Side-chain replacements in an antibody Fv against an ABM domain-containing protein

The target was an ABM domain-containing protein, possibly represented here by a single domain: MMAQTPEPPYYAVIFTSLRTDGDQGYAEAAERMVELAREQPGFLGVESARGEDGLGITVSYWASEAAILAWKHHPEHSAIRERGRSTWYAACNTRVCKVERAYEFKQ

The starting design was an antibody Fv with these heavy and light variable domains: VH: QVQLQESGPGLVKPSQTLSLTCSFSGFSLSSSVYLMGWIRQPSGKGLEWLAYISRSDNTFYNPSLKSRLTISKDTSKNQVSLKITSVTAADTAVYFCARVGNNSFDYWGQGTLVTVSS VL: DIQMTQSTSSLSASVGDRVTITCRASQRINNILAWYQQKPGKAVKLLIYYASRLQSGVPSRFSGSGSGTDYTLTISSLQQEDFATYFCQQGVDLPWTFGQGTKLEIK

A model of the two together, with the target as the first chain:
């Protein structure tokens, strides 16, 4: 699903990860994190895709840096991030970006 | 069709608790991204957000009324409720329930008037 | 709290006129702004969300624009049914707050 965001400026958090083998509760946890993120003040949307090689990219969109920080420190999110580093991801990174321009096309 | 309908007591005496219920249809809170909220409008005045609740029972309240408000839901009945304790004449208003999406209120009920009077 | 100000409390216009209603936020709200139409005894209607996105079912004569702290609702050719009170609302930070309203009256 494509996120519907306002016109810039806003923020994007890009989480890139490489999965380990096996689900080990990942699908359920990922679904829960999207559910919780959607409820956070300042949440604007999320987009995610994962390839067959285990490489995944999740982009979440936020109204402010304060909203990103509050989400980072959310207790359930913090716990899931820790579990990810120990169990689900061989590698990952997070990039916090300001979106200054955006362009849309639709057939 | 999305429909929202408020019900309330009409008249409440000062110091009592005001209880409101919103029944909704045309969507399910448990299988959607929407939240449910309450807004009020005193006669001839602006709109004031009161609270909203998520499907996971996370609650958010306007701090100006914080300790007096309780929002709850019954997902099986498609209902959301609001209580306001220790009411005064300042709580006289039309009360609306509304669905929350895209950081805004995309569907509203018609509102129910609550008057606080001796 | 973010204060939303609609400096014009009432506005007179004729059918067919182009009408502009303004709203100012006390701080930047990053286009997370909605416009509503209210008529006595009727459910409030969402017209515009994210400053410029038209809600489904709303006539295309309604449009929104602006950025930062200054936002505008425009009705390109006023119809009889458009006489109502219009409110803006910011959705960037809790508590979500509304402008005081602008009543659009027939001339």
């Amino acid at each position: 699903m494509m996120a519907q965001t306002p016109e810039p400026p806003y923020y994007a958090v890009i989480f890139t990860s490489l999965r380990t083998d096996g689900d080990q509760g990942y699908a359920e946890a990922a679904e829960r994190m999207v559910e919780l993120a959607r409820e956070q003040p300042g949440f604007l949307g999320v987009e995610s895709a994962r390839g067959e090689d285990g490489l995944g990219i999740t982009v979440s969109y936020w109204a402010s840096e304060a909203a990103i920080l509050a989400w980072k420190h959310h207790p359930e999110h913090s716990a899931i991030r820790e579990r990810g580093r120990s169990t689900w991801y061989a590698a990952c990174n997070t990039r916090v970006c300001k979106v200054e321009r955006a362009y849309e096309f639709k057939q | 069709q999305v429909q929202l309908q408020e019900s309330g007591p009409g008249l409440v005496k000062p110091s009592q608790t005001l209880s409101l219920t919103c029944s909704f249809s045309g969507f399910s809170l448990s299988s959607s991204v929407y939240l449910m909220g309450w807004i009020r409008q005193p006669s001839g005045k602006g709109l004031e957000w009161l609270a909203y609740i998520s499907r996971s029972d996370n609650t958010f309240y306007n701090p100006s009324l914080k300790s007096r408000l309780t929002i709850s839901k019954d997902t099986s009945k498609n209902q959301v409720s609001l209580k306001i304790t220790s009411v005064t004449a300042a709580d006289t208003a039309v009360y609306f329930c509304a669905r929350v999406g895209n950081n805004s209120f995309d569907y509203w009920g018609q509102g129910t008037l609550v008057t606080v009077s001796s | 709290d973010i204060q939303m100000t609609q400096s014009t409390s009432s506005l007179s216009a004729s059918v067919g006129d182009r009408v502009t209603i303004t709203c100012r936020a006390s701080q930047r709200i990053n286009n997370i702004l909605a416009w509503y139409q209210q008529k006595p005894g009727k459910a409030v209607k969402l017209l515009i969300y994210y400053a410029s996105r038209l809600q489904s079912g709303v006539p295309s004569r309604f449009s929104g624009s602006g950025s930062g702290t200054d936002y505008t609702l425009t009705i390109s050719s006023l119809q009889q049914e458009d006489f109502a009170t219009y409110f803006c609302q910011q959705g960037v930070d809790l508590p979500w707050t509304f402008g005081q309203g602008t009543k659009l009256e027939i001339k």

All structures were computer models, and every effect on binding was predicted by evaluating them, not measured. Binder residues carry H: for the heavy chain or L: for the light chain, while target residues have no prefix. Numbering runs sequentially along each chain and follows no antibody scheme.

In the starting model, CDR-H2 lay against a target helix. H:S54, H:S56 and H:N58 hydrogen-bonded to E39, H:R55 formed a salt bridge with E35, and H:F60 rested on P41 in the following loop. Nearby, H:V33 leaned on R38 and H:N103 bonded to the backbone of F43.

The light chain met the target's N-terminal stretch and the surface beside it. L:N31 hydrogen-bonded to the backbone of E7 and P8, and L:N30 to that of A63. L:I32 sat against L44 and A63, while L:Y50 covered T5, P6 and L44. L:R53 bonded to the T5 backbone and paired with E104. Each mutant was made from, and compared with, the incumbent, meaning the best design up to that point.

1. H:S54H/H:R55G/H:F60T ranked far lower than the starting design. The original residues had engaged E39, E35 and P41, respectively. The mutant could not be placed reliably on the target, so its contacts were unknown. Crowding by histidine, loss of the positive charge and loss of the aromatic ring were all plausible causes, but their effects could not be separated.

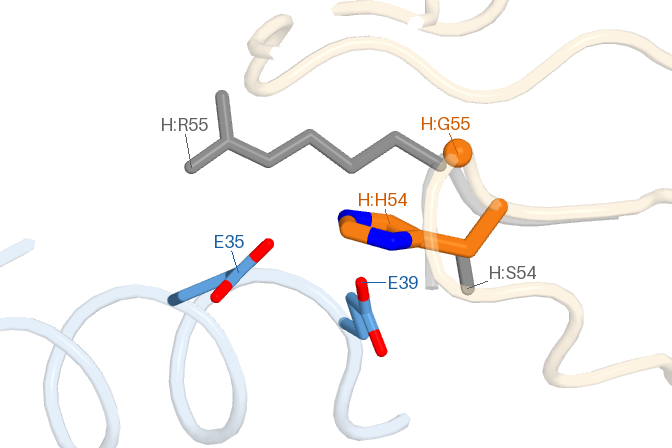
H:S54H and H:R55G near E35 and E39, overlaid on the earlier design's pose, with old side chains gray, new ones orange and target residues blue. The close-ups each come from a single predicted structure, whose polar contacts are dashed; a bond that most other predictions lack is treated as absent in the text.

2. H:N58I was predicted to weaken binding. Asparagine had hydrogen-bonded to E39, whereas isoleucine only grazed L36, E39, Q40 and H74. A branched hydrocarbon probably suited this largely polar spot poorly, offering neither a hydrogen bond nor close packing.

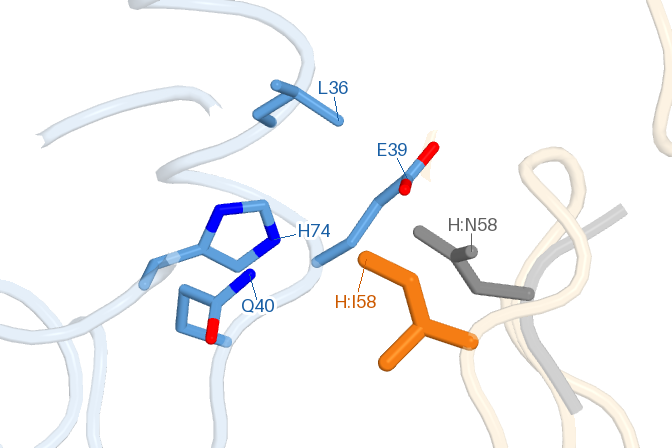
H:N58I with target residues L36, E39, Q40 and H74.

3. With H:S54F alone, predicted binding weakened sharply. Serine had nestled against E39 and hydrogen-bonded to it, and no dependable arrangement emerged for the mutant. Phenylalanine has no hydroxyl and is much larger, which suggested that this position needed a small polar side chain.

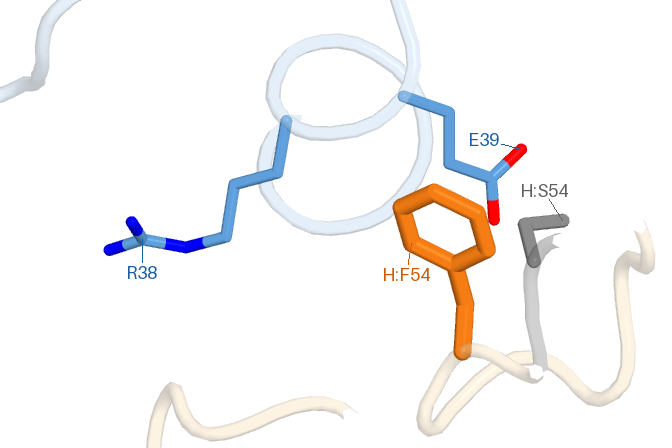
H:S54F beside target residues R38 and E39.

4. The double mutant H:S56Y/L:I32H fell far below the incumbent. H:S56 had bonded to E39, and L:I32 had lain against the nonpolar L44 and A63. The new complex was too uncertain to interpret. Tyrosine may have crowded the helix, or the polar histidine may have been a poor match for its surroundings.

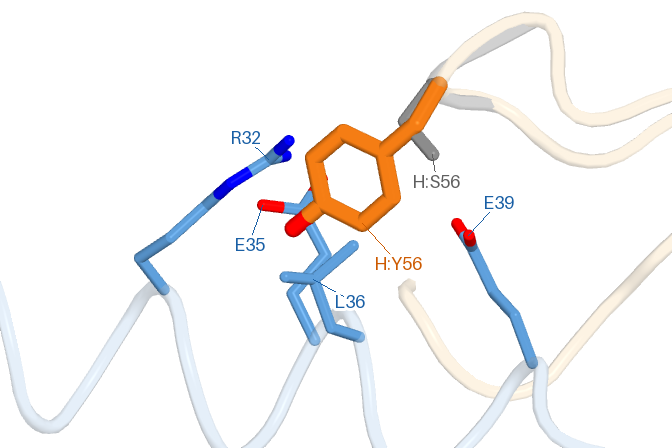
H:S56Y overlaid on the earlier design's pose, with target residues R32, E35, L36 and E39.

5. H:S54T/H:F60Y left the ranking essentially unchanged and was not kept. Threonine preserved serine's hydrogen bond and packing at E39, while tyrosine stayed on P41 and added a bond to Q40. Elsewhere, H:L35 and the backbone of H:R55 gained contact with E39, but the H:R55 side chain approached the similarly charged R32. H:V33 also left R38, and H:N58 lost its bond to E39. The gains and losses from these conservative replacements appeared to cancel.

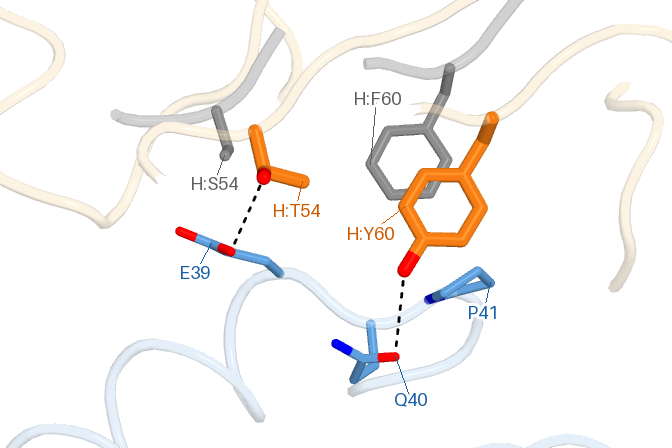
H:S54T and H:F60Y with target residues E39, Q40 and P41.

6. H:S56R ranked lower. Arginine gave up serine's hydrogen bond to E39 for a salt bridge with E35, which also placed its positive charge near R32. L:L94 settled against P41 as well. The lost bond and the repulsion probably outweighed these gains, a reminder that a new salt bridge has to be judged together with its neighbors.

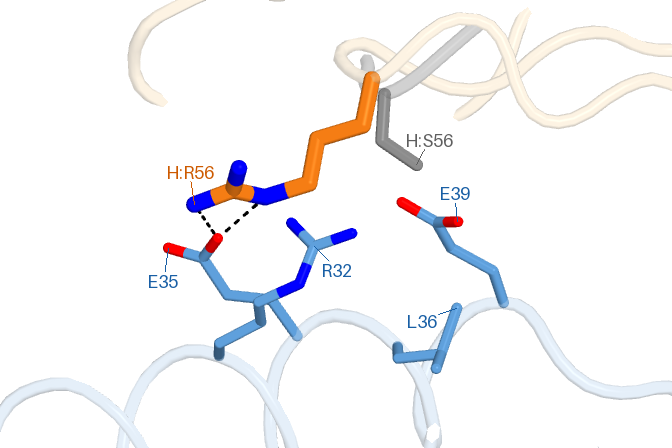
H:S56R among target residues R32, E35, L36 and E39.

7. L:I32V was predicted to strengthen binding, and this mutant became the incumbent. Isoleucine had pressed against L44 and A63, whereas valine, one carbon smaller, only brushed them and P6. Meanwhile, L:L94 in CDR-L3 came to rest on P41. Reduced local contact did not itself explain the gain, though the smaller side chain may have let the light chain seat more comfortably.

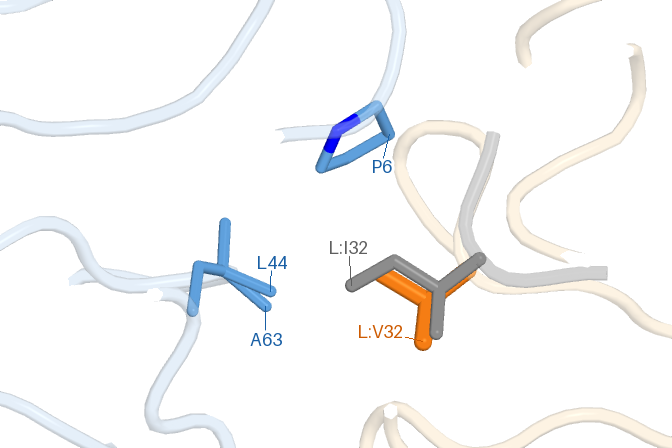
L:I32V with target residues P6, L44 and A63.

8. L:N31R ranked far lower than the new incumbent. Asparagine had hydrogen-bonded to the backbone of E7 and P8, and the mutant yielded no trustworthy placement. Although arginine might seem a natural partner for the acidic E7, backbone bonds depend on distance and direction, and the much longer side chain probably could not reproduce them.

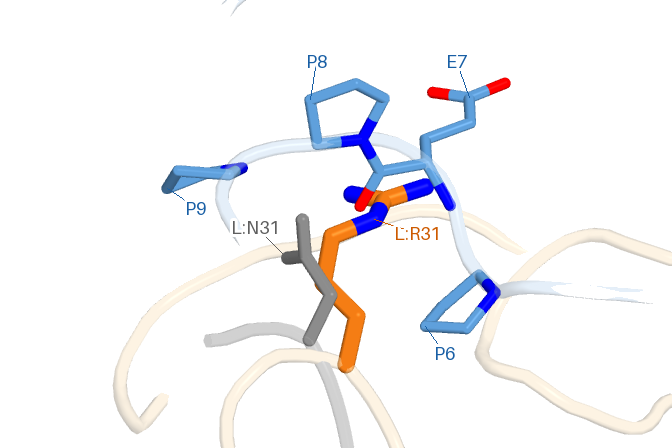
L:N31R alongside target residues P6, E7, P8 and P9.

9. H:L35N/H:R55K ranked higher, and both replacements were carried forward. Leucine had made no consistent contact with the target, but asparagine hydrogen-bonded to the backbone of E39. Lysine retained the salt bridge to E35 without arginine's packing. Around them, H:Y52 met P41, the H:S56 backbone bonded to E39, and H:N103 bonded to the G42 backbone, while H:N58 lost its bond to E39. The richer network plausibly explained the gain, although neither replacement was tested alone.

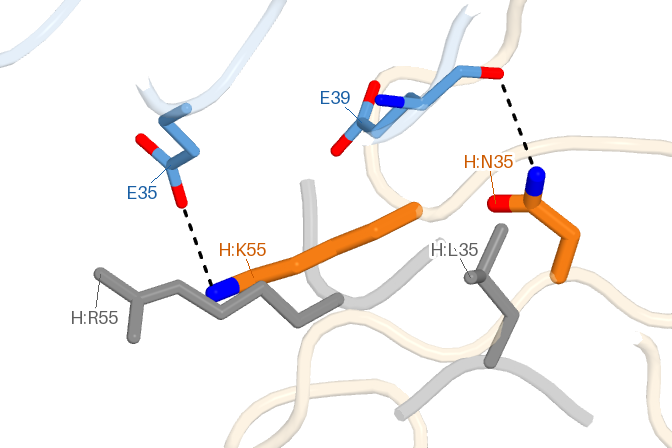
H:L35N and H:R55K with target residues E35 and E39.

10. H:Y52F/H:S56K/L:D93Y was predicted to weaken binding greatly. In the incumbent, H:Y52 lay on P41, H:S56 hydrogen-bonded to R32 and E39, and L:D93 bonded to S64. The mutant's contacts could not be established. Lysine near R32 may have met the same repulsion suspected for H:S56R, but the other replacements could also have been responsible.

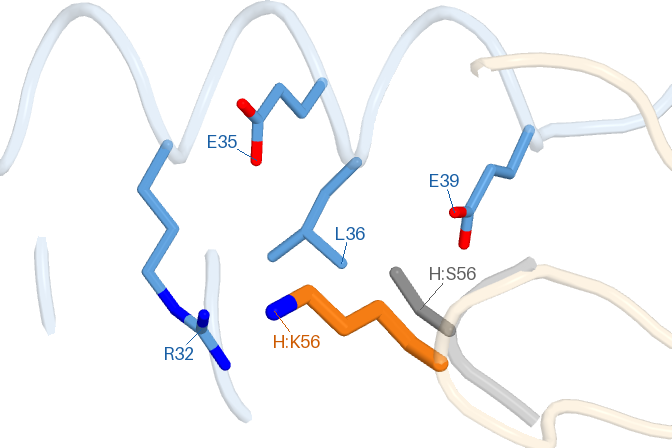
H:S56K near target residues R32, E35, L36 and E39.

11. L:S52N moved the design up the ranking and was retained. Serine at this CDR-L2 position had had no lasting contact with the target, and asparagine made only a glancing one with E7. The neighboring L:R53 lost its salt bridge to E104. These contacts did not account for the improvement.

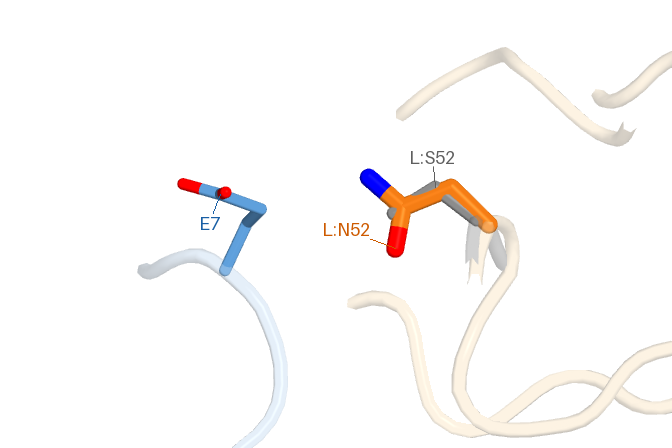
L:S52N beside target residue E7.

12. Predicted binding stayed about the same with L:N31S/L:V92F, so the incumbent stood. Serine lost asparagine's bonds to the E7 and P8 backbone and merely skimmed P6 and E7. Phenylalanine kept valine's contact with A63 and extended it to S64. H:N35 gained packing against E39, and L:R53 leaned on Q4 and recovered its salt bridge to E104. However, H:Y52 came off P41, and the hydrogen bonds from L:N30 to A63 and L:D93 to S64 disappeared. The new contacts seemed only to offset the lost ones.

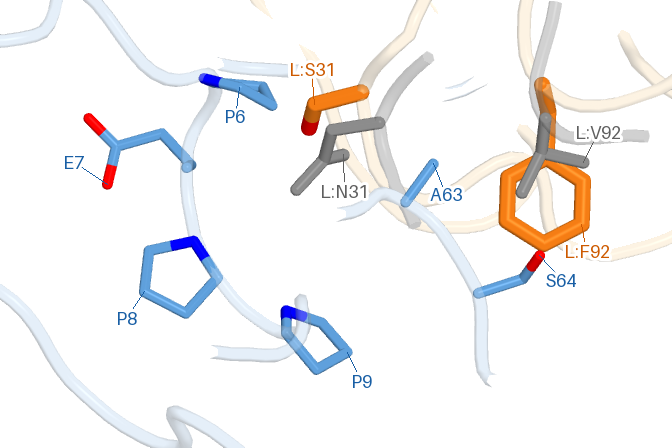
L:N31S and L:V92F with target residues P6 through P9, A63 and S64.

13. H:F60L/L:N30F/L:Y50N ranked much lower. H:F60 had covered P41, L:N30 had touched P9 and bonded to the A63 backbone, and L:Y50 had spread across T5, P6 and L44. No reliable model of the mutant complex emerged. Aromatic rings fit well against prolines, so removing them was a likely cost, as was replacing a hydrogen-bonding amide with a bulky ring. The share of each remained unknown.

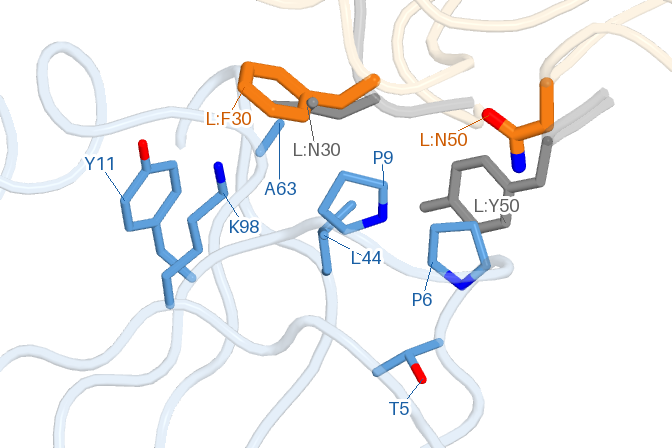
L:N30F and L:Y50N with target residues including T5, P6, P9, L44 and A63.

14. H:V100I made no appreciable difference to the ranking and was set aside. Neither valine nor isoleucine at this CDR-H3 position contacted the target consistently, so the extra carbon apparently had little to act on.

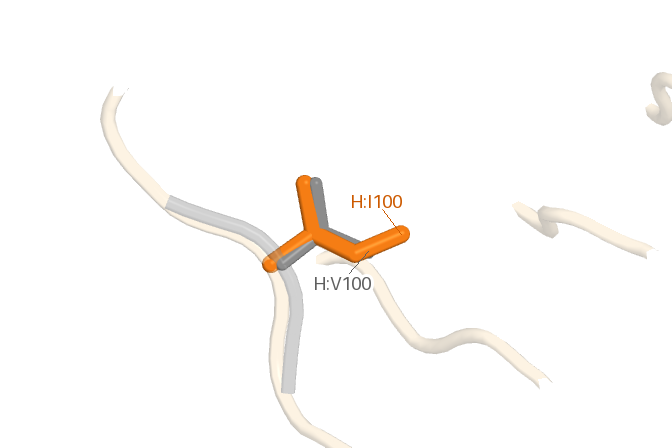
H:V100I, with no target residue close enough to be drawn.

15. H:L29F/H:S32D/L:I29V was predicted to strengthen binding and took over as the incumbent. None of these CDR-H1 and CDR-L1 positions had a persistent target contact before or after, leaving the gain without a direct explanation. An effect on loop shape or stability was possible, but no single replacement could be credited.

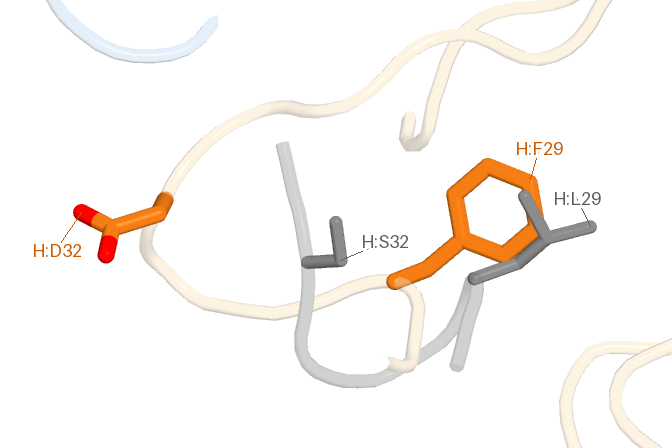
H:L29F and H:S32D, with no target residue near enough to be shown.

16. H:S54D dropped far below the incumbent. Aspartate still lay against E39, but serine's hydrogen bond gave way to a close approach of negative charges. Repulsion was the likely cause. Taken with the phenylalanine, histidine and threonine mutants, this suggested that the position preferred a small, uncharged side chain bearing a hydroxyl.

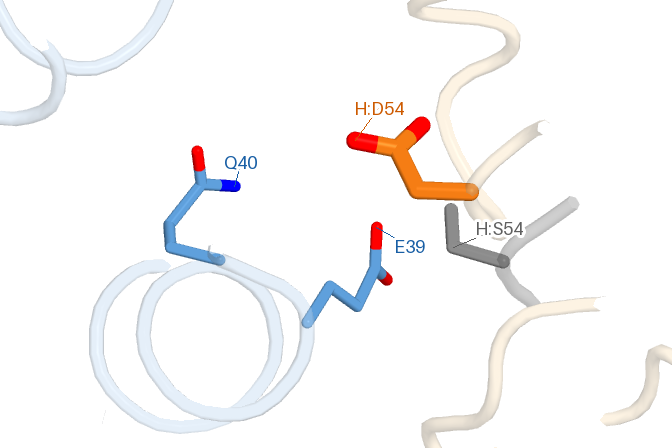
H:S54D next to target residues E39 and Q40.

17. H:N58S/L:D93G ranked about level with the incumbent and was not adopted. H:N58 by then only brushed L36, E39, Q40 and H74, and serine kept just a faint contact with H74. Glycine removed the bond from L:D93 to S64, and H:S56 lost its bond to R32. These interactions appeared to contribute little, unless the replacements compensated for each other.

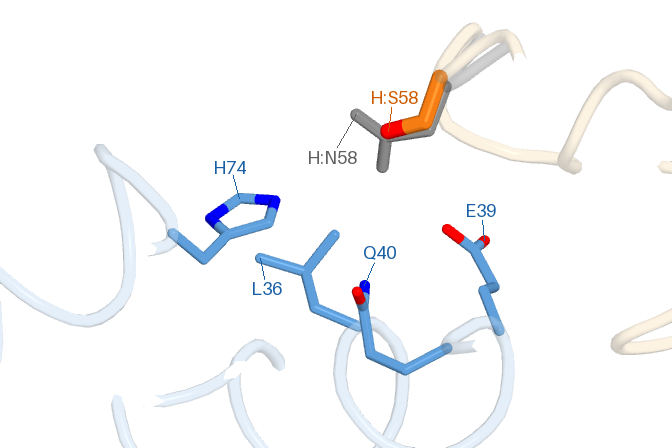
H:N58S with target residues L36, E39, Q40 and H74.

The best design overall was mutant 15, which ranked far higher than the start and had a confidently predicted interface. It carried H:L29F/H:S32D/H:L35N/H:R55K and L:I29V/L:I32V/L:S52N.

Its sequences were: VH: QVQLQESGPGLVKPSQTLSLTCSFSGFSFSSDVYNMGWIRQPSGKGLEWLAYISKSDNTFYNPSLKSRLTISKDTSKNQVSLKITSVTAADTAVYFCARVGNNSFDYWGQGTLVTVSS VL: DIQMTQSTSSLSASVGDRVTITCRASQRVNNVLAWYQQKPGKAVKLLIYYANRLQSGVPSRFSGSGSGTDYTLTISSLQQEDFATYFCQQGVDLPWTFGQGTKLEIK

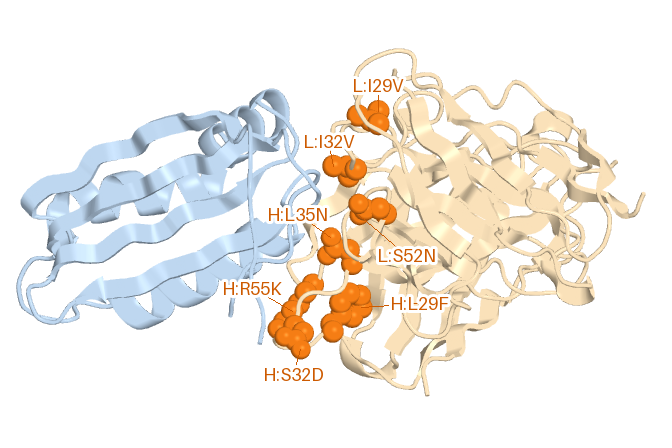
The whole final complex, with the target pale blue, the binder pale orange and side chains that differ from the start shown as orange spheres.

The predictions favored a binder that surrounded E39 with compact, neutral hydrogen-bonding groups: serine at H:54 and H:56, and asparagine at H:35 to reach the target backbone. Threonine at H:54 was tolerated alongside H:F60Y. A positive side chain at H:55, lysine in the best design, paired with E35. Just beyond the helix, H:Y52, H:F60 and L:L94 supplied aromatic and aliphatic surfaces for P41, while H:N103 bonded to the backbone of G42 and F43.

On the light chain, the favored design used asparagines at L:30 and L:31 to bond to the target backbone, and tyrosine at L:50 to cover T5, P6 and L44. Valine was preferred to isoleucine at L:32. The salt bridge to E104 and the hydrogen bond to S64 looked dispensable, and some gains came from positions with little or no target contact.

The predictions argued against bulk or negative charge at H:54, a long positive side chain at H:56 or L:31, and isoleucine at H:58. Removing the rings at H:60 and L:50 also looked risky, though that evidence came only from a combined mutant.